# Refining a Nanobody Against Pancreatic Alpha-Amylase, Trial by Trial

Target, pancreatic alpha-amylase from Endopterygota (possibly one domain of it): MIRFRNVCWGTPMVNWWSNGNNKIAFGRGNCGFVAFNNEGQQDMLEVLQTGLPGGVYCDVISGDKVGNACTGKSIQVLADGRASININRDAEDGVIAIHLESRL

Binder at the start, a 120-residue nanobody: DVQLVESGGGLVQAGGSLGLSCAASGTDISYNPMGWYRQAPGKQREMVATSIDEKRTLYADSAKGRFTISRDNAKNTVYLQMNSLKPEDTAVYYCNYLDLDGDDGIERYWGQGTQVTVSS

The predicted pose of the binder on its target:
């Protein structure tokens, strides 16, 4: 069955970024963005292109969007699509993920 | 429904090798990250290896050079070959799938875990 609301289905990876080691990030079309930090000795703190419209997004790894608030981390995406991405070196998951439906 | 079925865990002597597999159903893994975490008793769960797509992988420092993750999109399965095993690799290993295309947005799935025990 085709799911009409899942606009990212089958969308290829875009906006790939890597520090050349164990920090990476990428987008899915213009509707989703994921970042990974698997470096146990270095925090990830990077300004990255998400490809998303400007707004405040709830990280769906650390929480959910509930009403007009995030129960976990929130990430501000600038009008040009860039966002400051922060993942501590000792974070349990080492991942953040946002998409259009987690925008406030 | 997305389901993950792990296999290949067991008891192995130090220096030995073990292969894990995780077969997914209810989803097409081809474009989504899928990999392995582990949790030893009394420790926080940690990422071991992740297949991002057919070309790109991440490895924890403790796994580099010893473990190899691979992906077979035709079989909808991810594998972890573990070589030169050490007692400190003893843990429950969990398959993880990050579904970027889920009905409610991004969804994260876990397997039930498979025990790996490395005897000295």
């Amino acid at each position: 069955m085709i799911r009409f609301r899942n606009v990212c289905w089958g969308t290829p990876m875009v906006n790939w970024w890597s520090n050349g080691n164990n920090k990476i990030a990428f987008g899915r079309g213009n509707c989703g963005f994921v970042a990974f930090n698997n470096e146990g000795q270095q925090d990830m703190l990077e300004v990255l292109q998400t490809g998303l419209p400007g707004g405040v997004y709830c990280d769906v790894i650390s929480g959910d969007k509930v009403g007009n608030a995030c129960t976990g981390k929130s990430i501000q995406v600038l009008a040009d699509g860039r966002a400051s991405i922060n993942i501590n070196r000792d974070a349990e998951d080492g991942v953040i993920a946002i998409h259009l439906e987690s925008r406030l | 429904d997305v389901q993950l079925v792990e296999s290949g865990g067991g008891l192995v002597q130090a220096g030995g090798s073990l292969g894990l597999s995780c077969a997914a159903s209810g989803t097409d893994i081809s474009y989504n990250p899928m990999g392995w975490y582990r949790q030893a008793p009394g420790k926080q769960r940690e990422m071991v290896a992740t297949s991002i797509d057919e070309k790109r992988t991440l490895y924890a420092d403790s796994a580099k050079g010893r473990f190899t993750i691979s992906r077979d999109n035709a079989k909808n399965t991810v594998y972890l070959q573990m070589n030169s095993l050490k007692p400190e690799d003893t843990a429950v290993y969990y398959c993880n799938y990050l579904d970027l295309d889920g009905d409610d947005g991004i969804e994260r799935y876990w397997g039930q875990g498979t025990q790996v025990t490395v005897s000295s």

Pancreatic alpha-amylase is an enzyme that digests starch. The surface considered here mixes several kinds of chemistry. Its strands offer greasy residues, among them target I24, F26, V34, F36 and A97, with H99 close by. A helix contributes target F4, R5 and C8, and R3 lies just before it, so this part carries positive charge. The loops supply aromatic W9 and W16, polar N21 and N22, and an acidic stretch that includes D90, E92 and D93.

Every structure and every binding effect described below is inferred by computation; none has been observed in an experiment. Numbering simply counts along each chain, without an antibody scheme. Each trial changes the best design so far, called the parent. A substitution is carried forward only if its trial yields a new parent.

## Trial 1: D101S

D101 sits in CDR3, the longest of the binder's three variable loops. The substitution replaces its acidic side chain with the small, polar one of serine. The model cannot place the parent reliably on the target, so no contact can be assigned to D101.

The variant is less likely to bind, by the model, and the parent stays as it is. S101 has no dependable placement either, so the contacts offer no explanation.

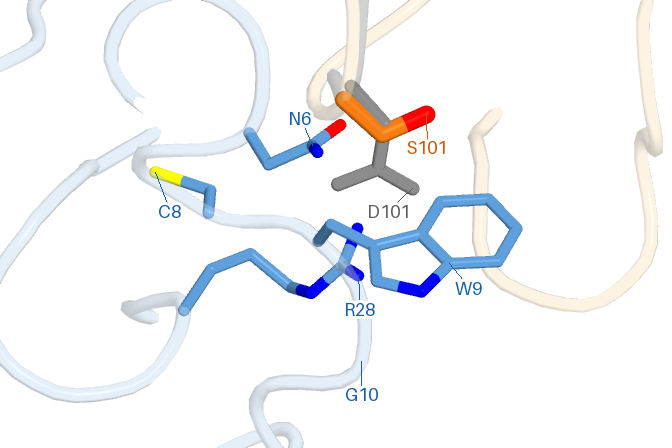
Close-up of D101S, with the old side chain in gray, the new one in orange and target residues N6, C8, W9, G10 and R28 in blue. Each close-up shows one of several predicted models, with close polar atoms joined by dashes; the text goes by what most predictions agree on, which may be fewer bonds.

## Trial 2: P33V

P33 belongs to CDR1. Valine is also nonpolar, but it lacks proline's ring, which stiffens the backbone. The parent still has no trustworthy pose, so what P33 touches is unknown.

The modelled interaction gets weaker, and the parent is kept. With no reliable pose before or after, the cause stays open.

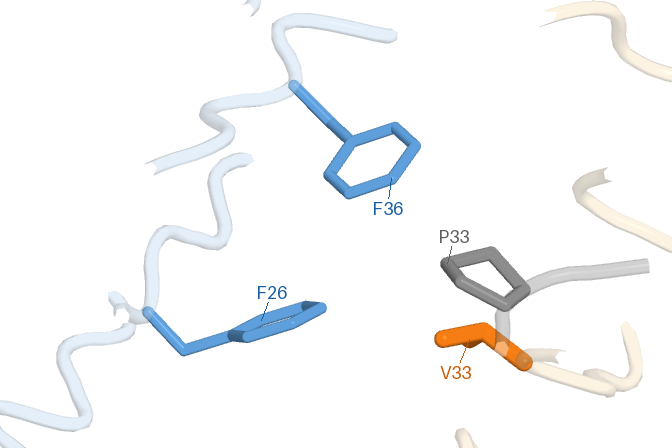
Close-up of P33V, with target residues F26 and F36.

## Trial 3: K55R and D101V

Two substitutions arrive together. K55R, in CDR2, exchanges one positive side chain for another. D101V returns to CDR3 and replaces the acid with a greasy, branched residue. Neither old residue has a contact that can be assigned.

The pair is predicted to bind far more tightly, and it becomes the new parent, carrying R55 and V101. The binder now has a confident modelled pose, in which V101 lies against target C8 and W9, while R55 makes no lasting contact. A nonpolar side chain probably suits that spot better than a charged one, though the two substitutions are never separated.

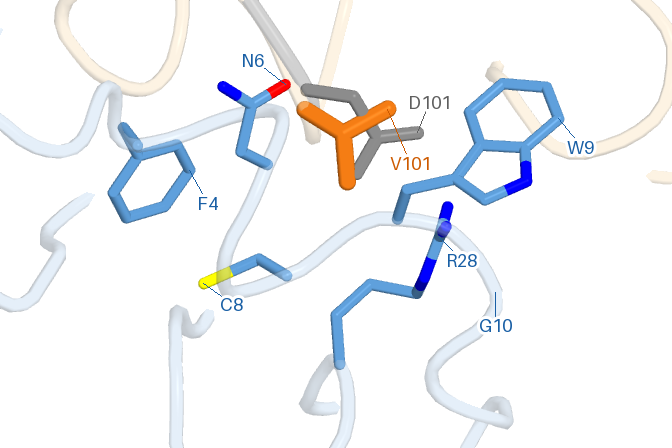
Close-up of D101V, with target residues F4, N6, C8, W9, G10 and R28.

## Trial 4: G105S

G105, in CDR3, has no side chain and only grazes target F4 and H99. Serine adds a small polar group there.

This single change is computed to be strongly unfavorable, so the parent keeps G105. The reliable pose disappears. The likely reason is size: even a small side chain may be too much where the loop runs so near the target.

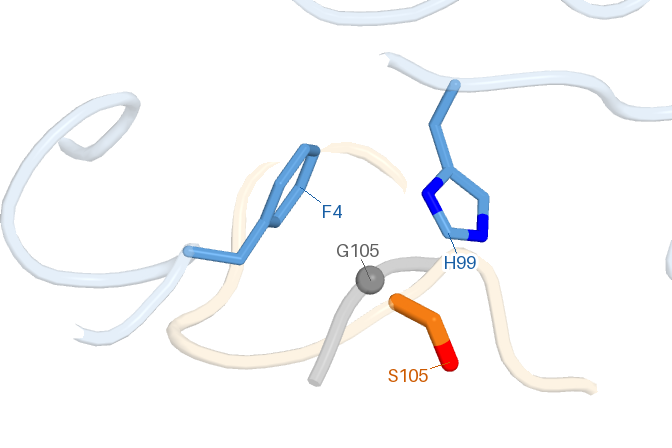
Close-up of G105S, laid onto the parent's pose, with target residues F4 and H99.

## Trial 5: P33A and G105D

P33A trims the CDR1 proline, which now rests against target F36. G105D puts an acidic side chain at the glycine that skims target F4 and H99.

The double variant is much less likely to bind, by the model, and the parent does not change. No dependable pose remains for either residue. Alanine offers less surface to F36 and aspartate adds bulk at 105, but the trial cannot divide the blame.

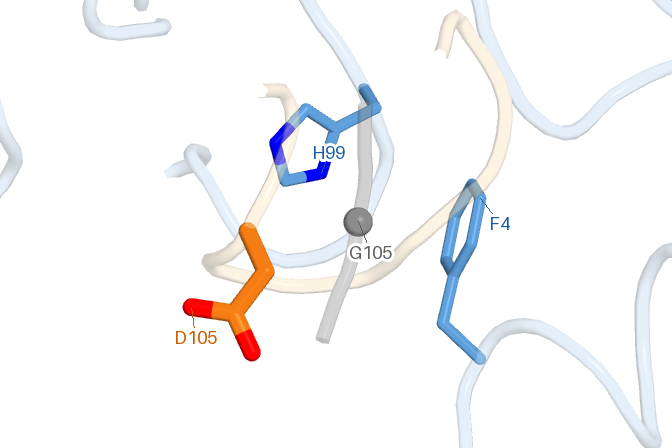
Close-up of G105D, laid onto the parent's pose, with target residues F4 and H99.

## Trial 6: R56K and G105S

R56, in CDR2, lies along the aromatic side chain of target W16, and R56K keeps its positive charge on a different end group. G105S comes with it, at the glycine brushing target F4 and H99.

The modelled interaction gets far weaker, and the parent stands. The confident pose is lost once more. G105S alone has already produced a drop of this kind, so this trial says little about lysine at 56.

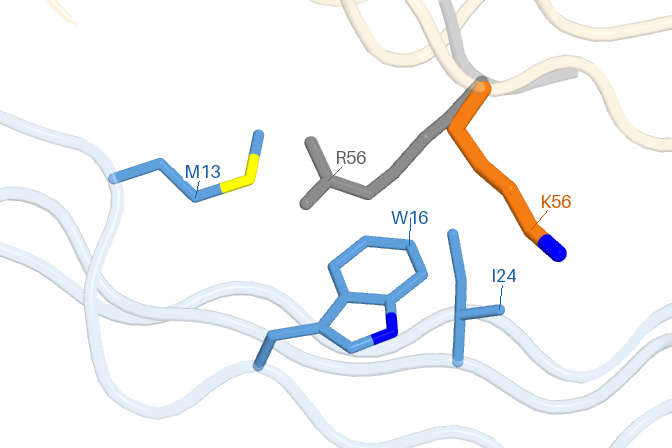
Close-up of R56K, laid onto the parent's pose, with target residues M13, W16 and I24.

## Trial 7: R56S and R108K

R56S removes the long side chain that covers target W16. R108K acts at the far end of CDR3, where R108 rests on target I61 and D93 and forms a salt bridge with D93.

Together they are predicted to bind much more weakly, so both arginines stay. The model finds no reliable placement for S56 or K108. Serine is too short to cover a tryptophan as arginine does, which may contribute, but the effects of the two changes remain entangled.

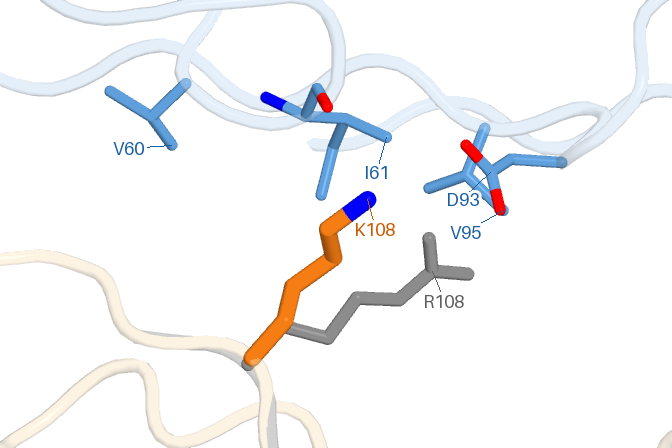
Close-up of R108K, laid onto the parent's pose, with target residues V60, I61, D93 and V95.

## Trial 8: I106R

I106, in CDR3, nestles against target V60, A97 and H99, and its backbone hydrogen-bonds to H99. The substitution places a long, charged side chain there.

It is computed to be highly unfavorable, and I106 is retained. R106 keeps no lasting contact. The binder shifts: Y31 now meets target W9 and G10, and D103 meets target R5, but Q44 loses its hydrogen bond to the backbone of target D90, and R45 loses its salt bridge with target E92. A charged group probably fits poorly in a largely nonpolar pocket.

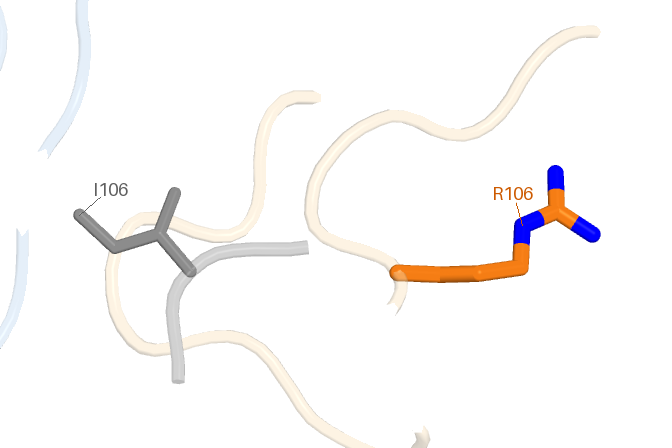
Close-up of I106R, with the old binder laid onto the new pose and no target residue near enough to be drawn.

## Trial 9: I52F

I52, in CDR2, sits among target I24, F26 and F36. Phenylalanine is also greasy, but larger and aromatic.

The variant is far less likely to bind, by the model, and the parent is unchanged. No trustworthy pose survives. Since both residues are nonpolar, the more plausible problem is the size or shape of the ring.

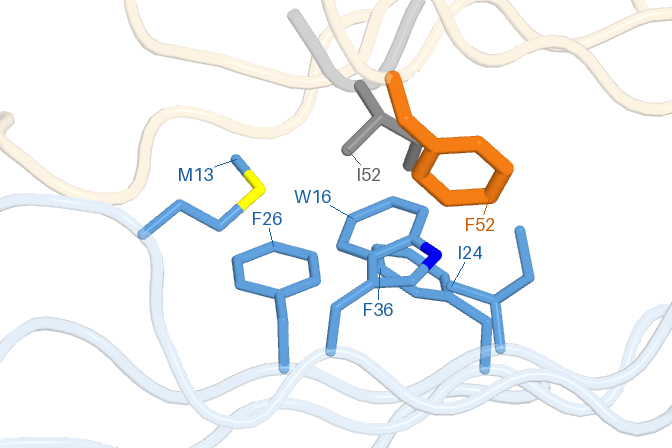
Close-up of I52F, with target residues M13, W16, I24, F26 and F36.

## Trial 10: Y31G and D103E

Y31G strips a CDR1 residue of its side chain; Y31 reaches target R28 through a backbone hydrogen bond. D103E lengthens an acidic CDR3 side chain. D103 touches target R3, forms a salt bridge with target R5, and shares a backbone-to-backbone hydrogen bond with target F4.

The modelled interaction gets clearly stronger, and the new parent carries G31 and E103. E103 keeps its bond to F4 and touches both arginines, but its salt bridge is now with R3. G31 merely skims R28, which gains contact with V101 and loses it with L100. A longer acid still suits this positive patch, though the gain cannot be assigned to either substitution.

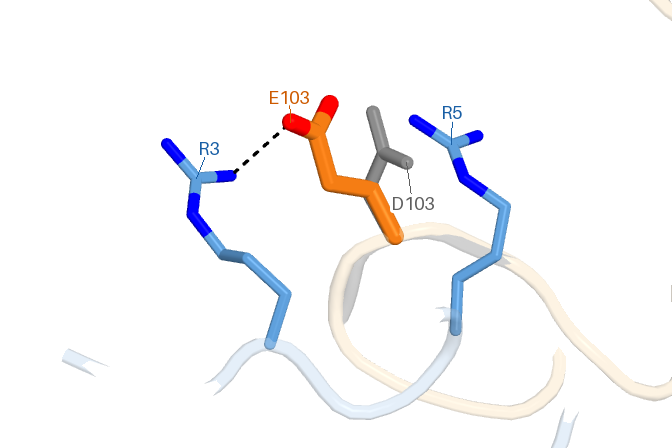
Close-up of D103E, with target residues R3 and R5.

## Trial 11: D53E and G105K

D53E extends an acidic CDR2 side chain that leans on target M13. G105K adds a long, positively charged side chain at the glycine close to target F4 and H99.

The pair is predicted to bind far more weakly, and the parent holds its place. Neither new residue has a reliable position in the model. Lysine's bulk at 105 is a plausible cause, but D53E is not tested alone.

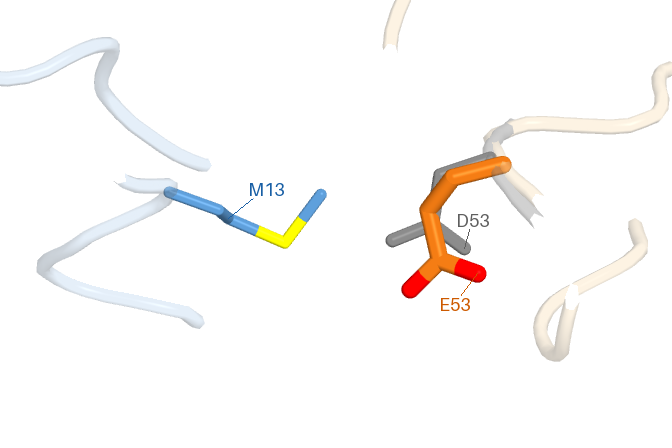
Close-up of D53E, laid onto the parent's pose, with target residue M13.

## Trial 12: G105S and I106H

These substitutions are neighbors in CDR3. G105S adds a small side chain beside target F4 and H99. I106H replaces the isoleucine held against target V60, A97 and H99 with a polar aromatic residue.

The combination is computed to be very unfavorable, and it is dropped. S105 only skims target V60 and D64, and H106 has no lasting contact. G31 regains a backbone hydrogen bond to target R28 and L100 reaches target V34, but Q44, R45 and Y59 lose contacts with target D90, E92 and N22 respectively. Histidine's polarity may suit the pocket poorly, although G105S is already harmful by itself in the model.

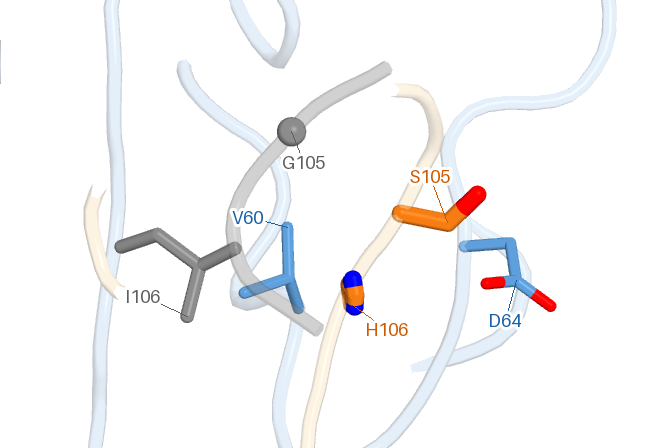
Close-up of I106H and G105S, with the old binder laid onto the new pose and target residues V60 and D64.

## Trial 13: L100Y and G105W

L100Y exchanges a greasy CDR3 side chain, set against target F26, for a larger aromatic one with a polar hydroxyl. G105W puts the bulkiest natural side chain at the glycine near target F4 and H99.

By the model, this design is much less likely to bind, and the parent remains. The confident pose is gone. Two large rings probably crowd the loop, but their separate effects are unknown.

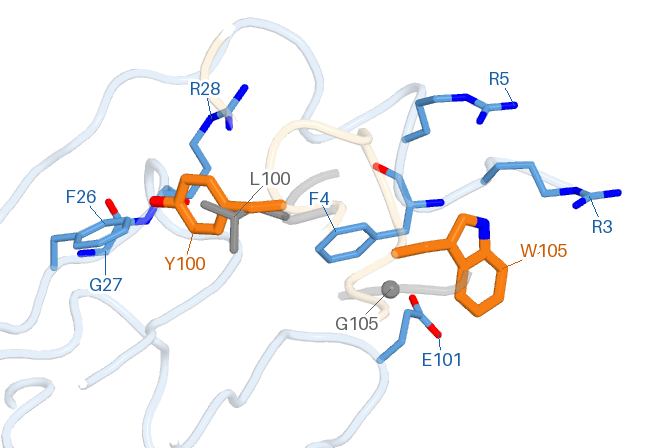
Close-up of L100Y and G105W, laid onto the parent's pose, with target residues R3, F4, R5, F26, G27, R28 and E101.

## Trial 14: Y59L

Y59 lies at the end of CDR2, and its backbone hydrogen-bonds to target N22. Leucine replaces the polar aromatic side chain with a smaller, greasy one.

The variant is predicted to bind more tightly, by a plain margin, and L59 joins the parent. The bond to N22 persists, as it can when the backbone makes it. M47 gains contact with target G94, L58 with N38 and L100 with V34, while D53 leaves M13. L59's own side chain shows no listed contact, so the gain is only partly explained.

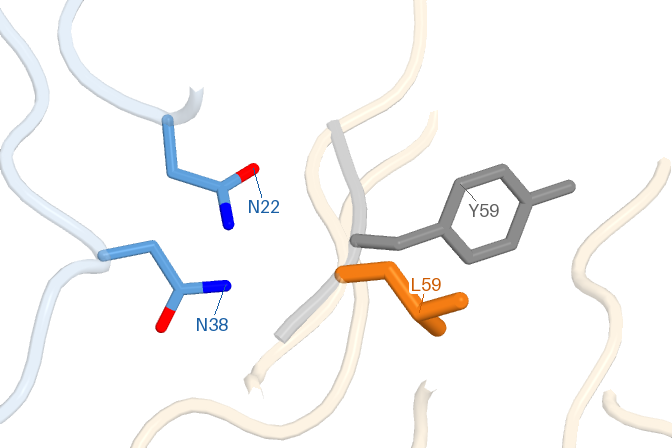
Close-up of Y59L, with target residues N22 and N38.

## Trial 15: D104N and R108F

D104N removes the negative charge from a CDR3 residue that forms a salt bridge with target R3. R108F replaces an arginine whose side chain hydrogen-bonds to the backbone of target I61, rests on I61 and forms a salt bridge with target D93.

The modelled interaction gets much weaker, so D104 and R108 both stay. No dependable pose is left. Each substitution removes a charge that faces its opposite on the target, a likely reason for the loss, though the shares cannot be told apart.

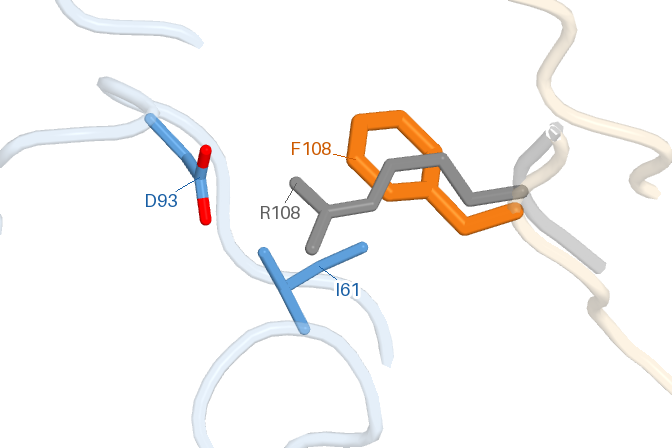
Close-up of R108F, with target residues I61 and D93.

## Trial 16: R56D and L58Y

R56D reverses the charge of the CDR2 residue lying on target W16. L58Y changes a leucine surrounded by target N22, I24, F36 and N38 into a larger residue with a hydroxyl.

The two together are computed to be deeply unfavorable, and the parent is untouched. The model no longer places the binder reliably. Tyrosine's added size may not fit between these neighbors, but R56D could matter just as much.

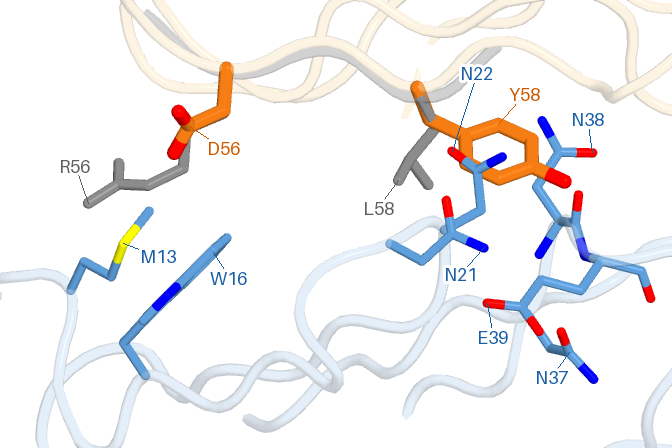
Close-up of L58Y and R56D, laid onto the parent's pose, with target residues M13, W16, N21, N22, N37, N38 and E39.

## Trial 17: I106V and R108K

Both substitutions are conservative. I106V shortens the side chain resting on target A97 and H99, whose backbone also bonds to H99. R108K keeps a positive charge at the residue that bonds to the backbone of target I61 and forms a salt bridge with target D93.

Even so, the variant is predicted to bind far more weakly, and the parent is kept. V106 retains its bond to H99 and touches V60 instead of A97. K108 still holds I61 but loses the salt bridge. D28 gains target W9, while Q44 leaves E92. The missing salt bridge is the clearest loss, but it may not account for so large a drop.

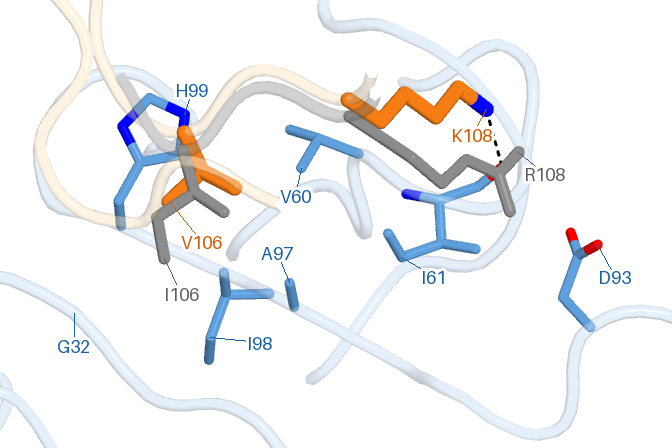
Close-up of I106V and R108K, with target residues G32, V60, I61, D93, A97, I98 and H99.

## Trial 18: G102V

G102, in CDR3, joins target R5 through a backbone-to-backbone hydrogen bond. Valine introduces a branched side chain.

The variant is far less likely to bind, by the model, and G102 stays. V102 only skims target R5 and W9. G31 gains a backbone bond to target R28 and I106 gains V60, but L100 loses V34, V101 loses C8, and E103 loses its salt bridge with R3. The added bulk probably disturbs this tightly placed part of the loop.

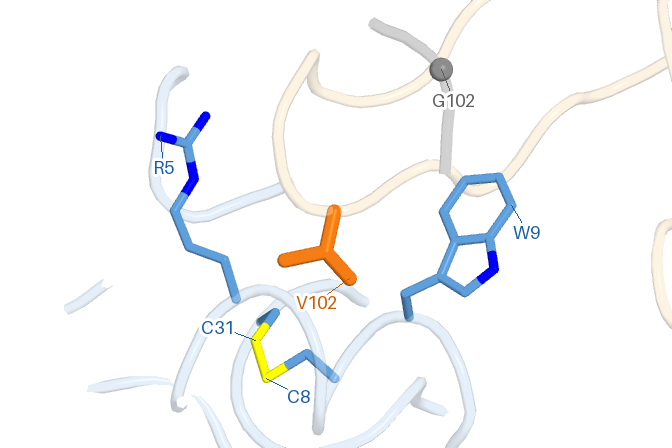
Close-up of G102V, with the old binder laid onto the new pose and target residues R5, C8, W9 and C31.

## The best design

The best design overall is the parent set by Y59L. It carries Y31G, K55R, Y59L, D101V and D103E, and is predicted to bind far more tightly than the starting binder.

Final binder: DVQLVESGGGLVQAGGSLGLSCAASGTDISGNPMGWYRQAPGKQREMVATSIDERRTLLADSAKGRFTISRDNAKNTVYLQMNSLKPEDTAVYYCNYLDLVGEDGIERYWGQGTQVTVSS

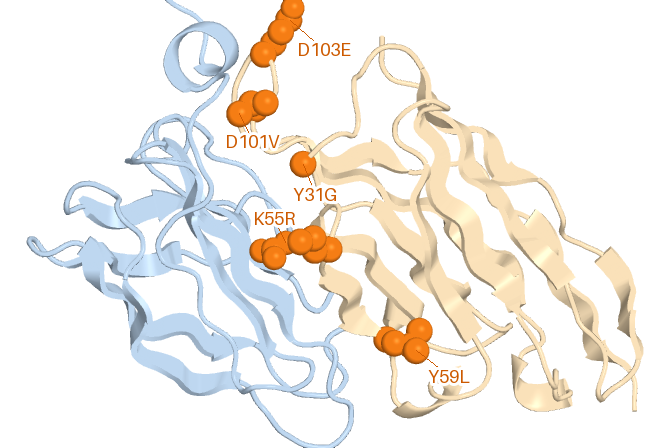
The whole modelled complex, with the target in pale blue, the binder in pale orange and the side chains that differ from the start as orange spheres.

## What this target wants from a binder

The predictions favor greasy side chains of fitting size against the strands. I52, L58, L100 and I106 fill this role. Phenylalanine at 52 fails alone, as does arginine at 106; the other replacements at 58, 100 and 106 fail only in company, so those lessons are softer. V101 extends the greasy contact to target C8 and W9. Serine there does worse in the starting design, and valine's success comes alongside K55R.

Charge should be matched. Acidic E103 and D104, along with the untested D99, face target R3 and R5, while R108 pairs with target D93 and R45 supports it from the framework. Arginine looks preferable to lysine at 108, but both lysine trials include a second substitution. R56 covers target W16, and its replacements are likewise never tested alone.

Glycine matters where the loop runs close. At 105, every side chain tried accompanies a large predicted loss, with serine alone enough to cause one; at 102, valine does the same. The predictions therefore favor leaving both bare, keeping charge out of the greasy pocket around 106, and avoiding extra bulk at 52.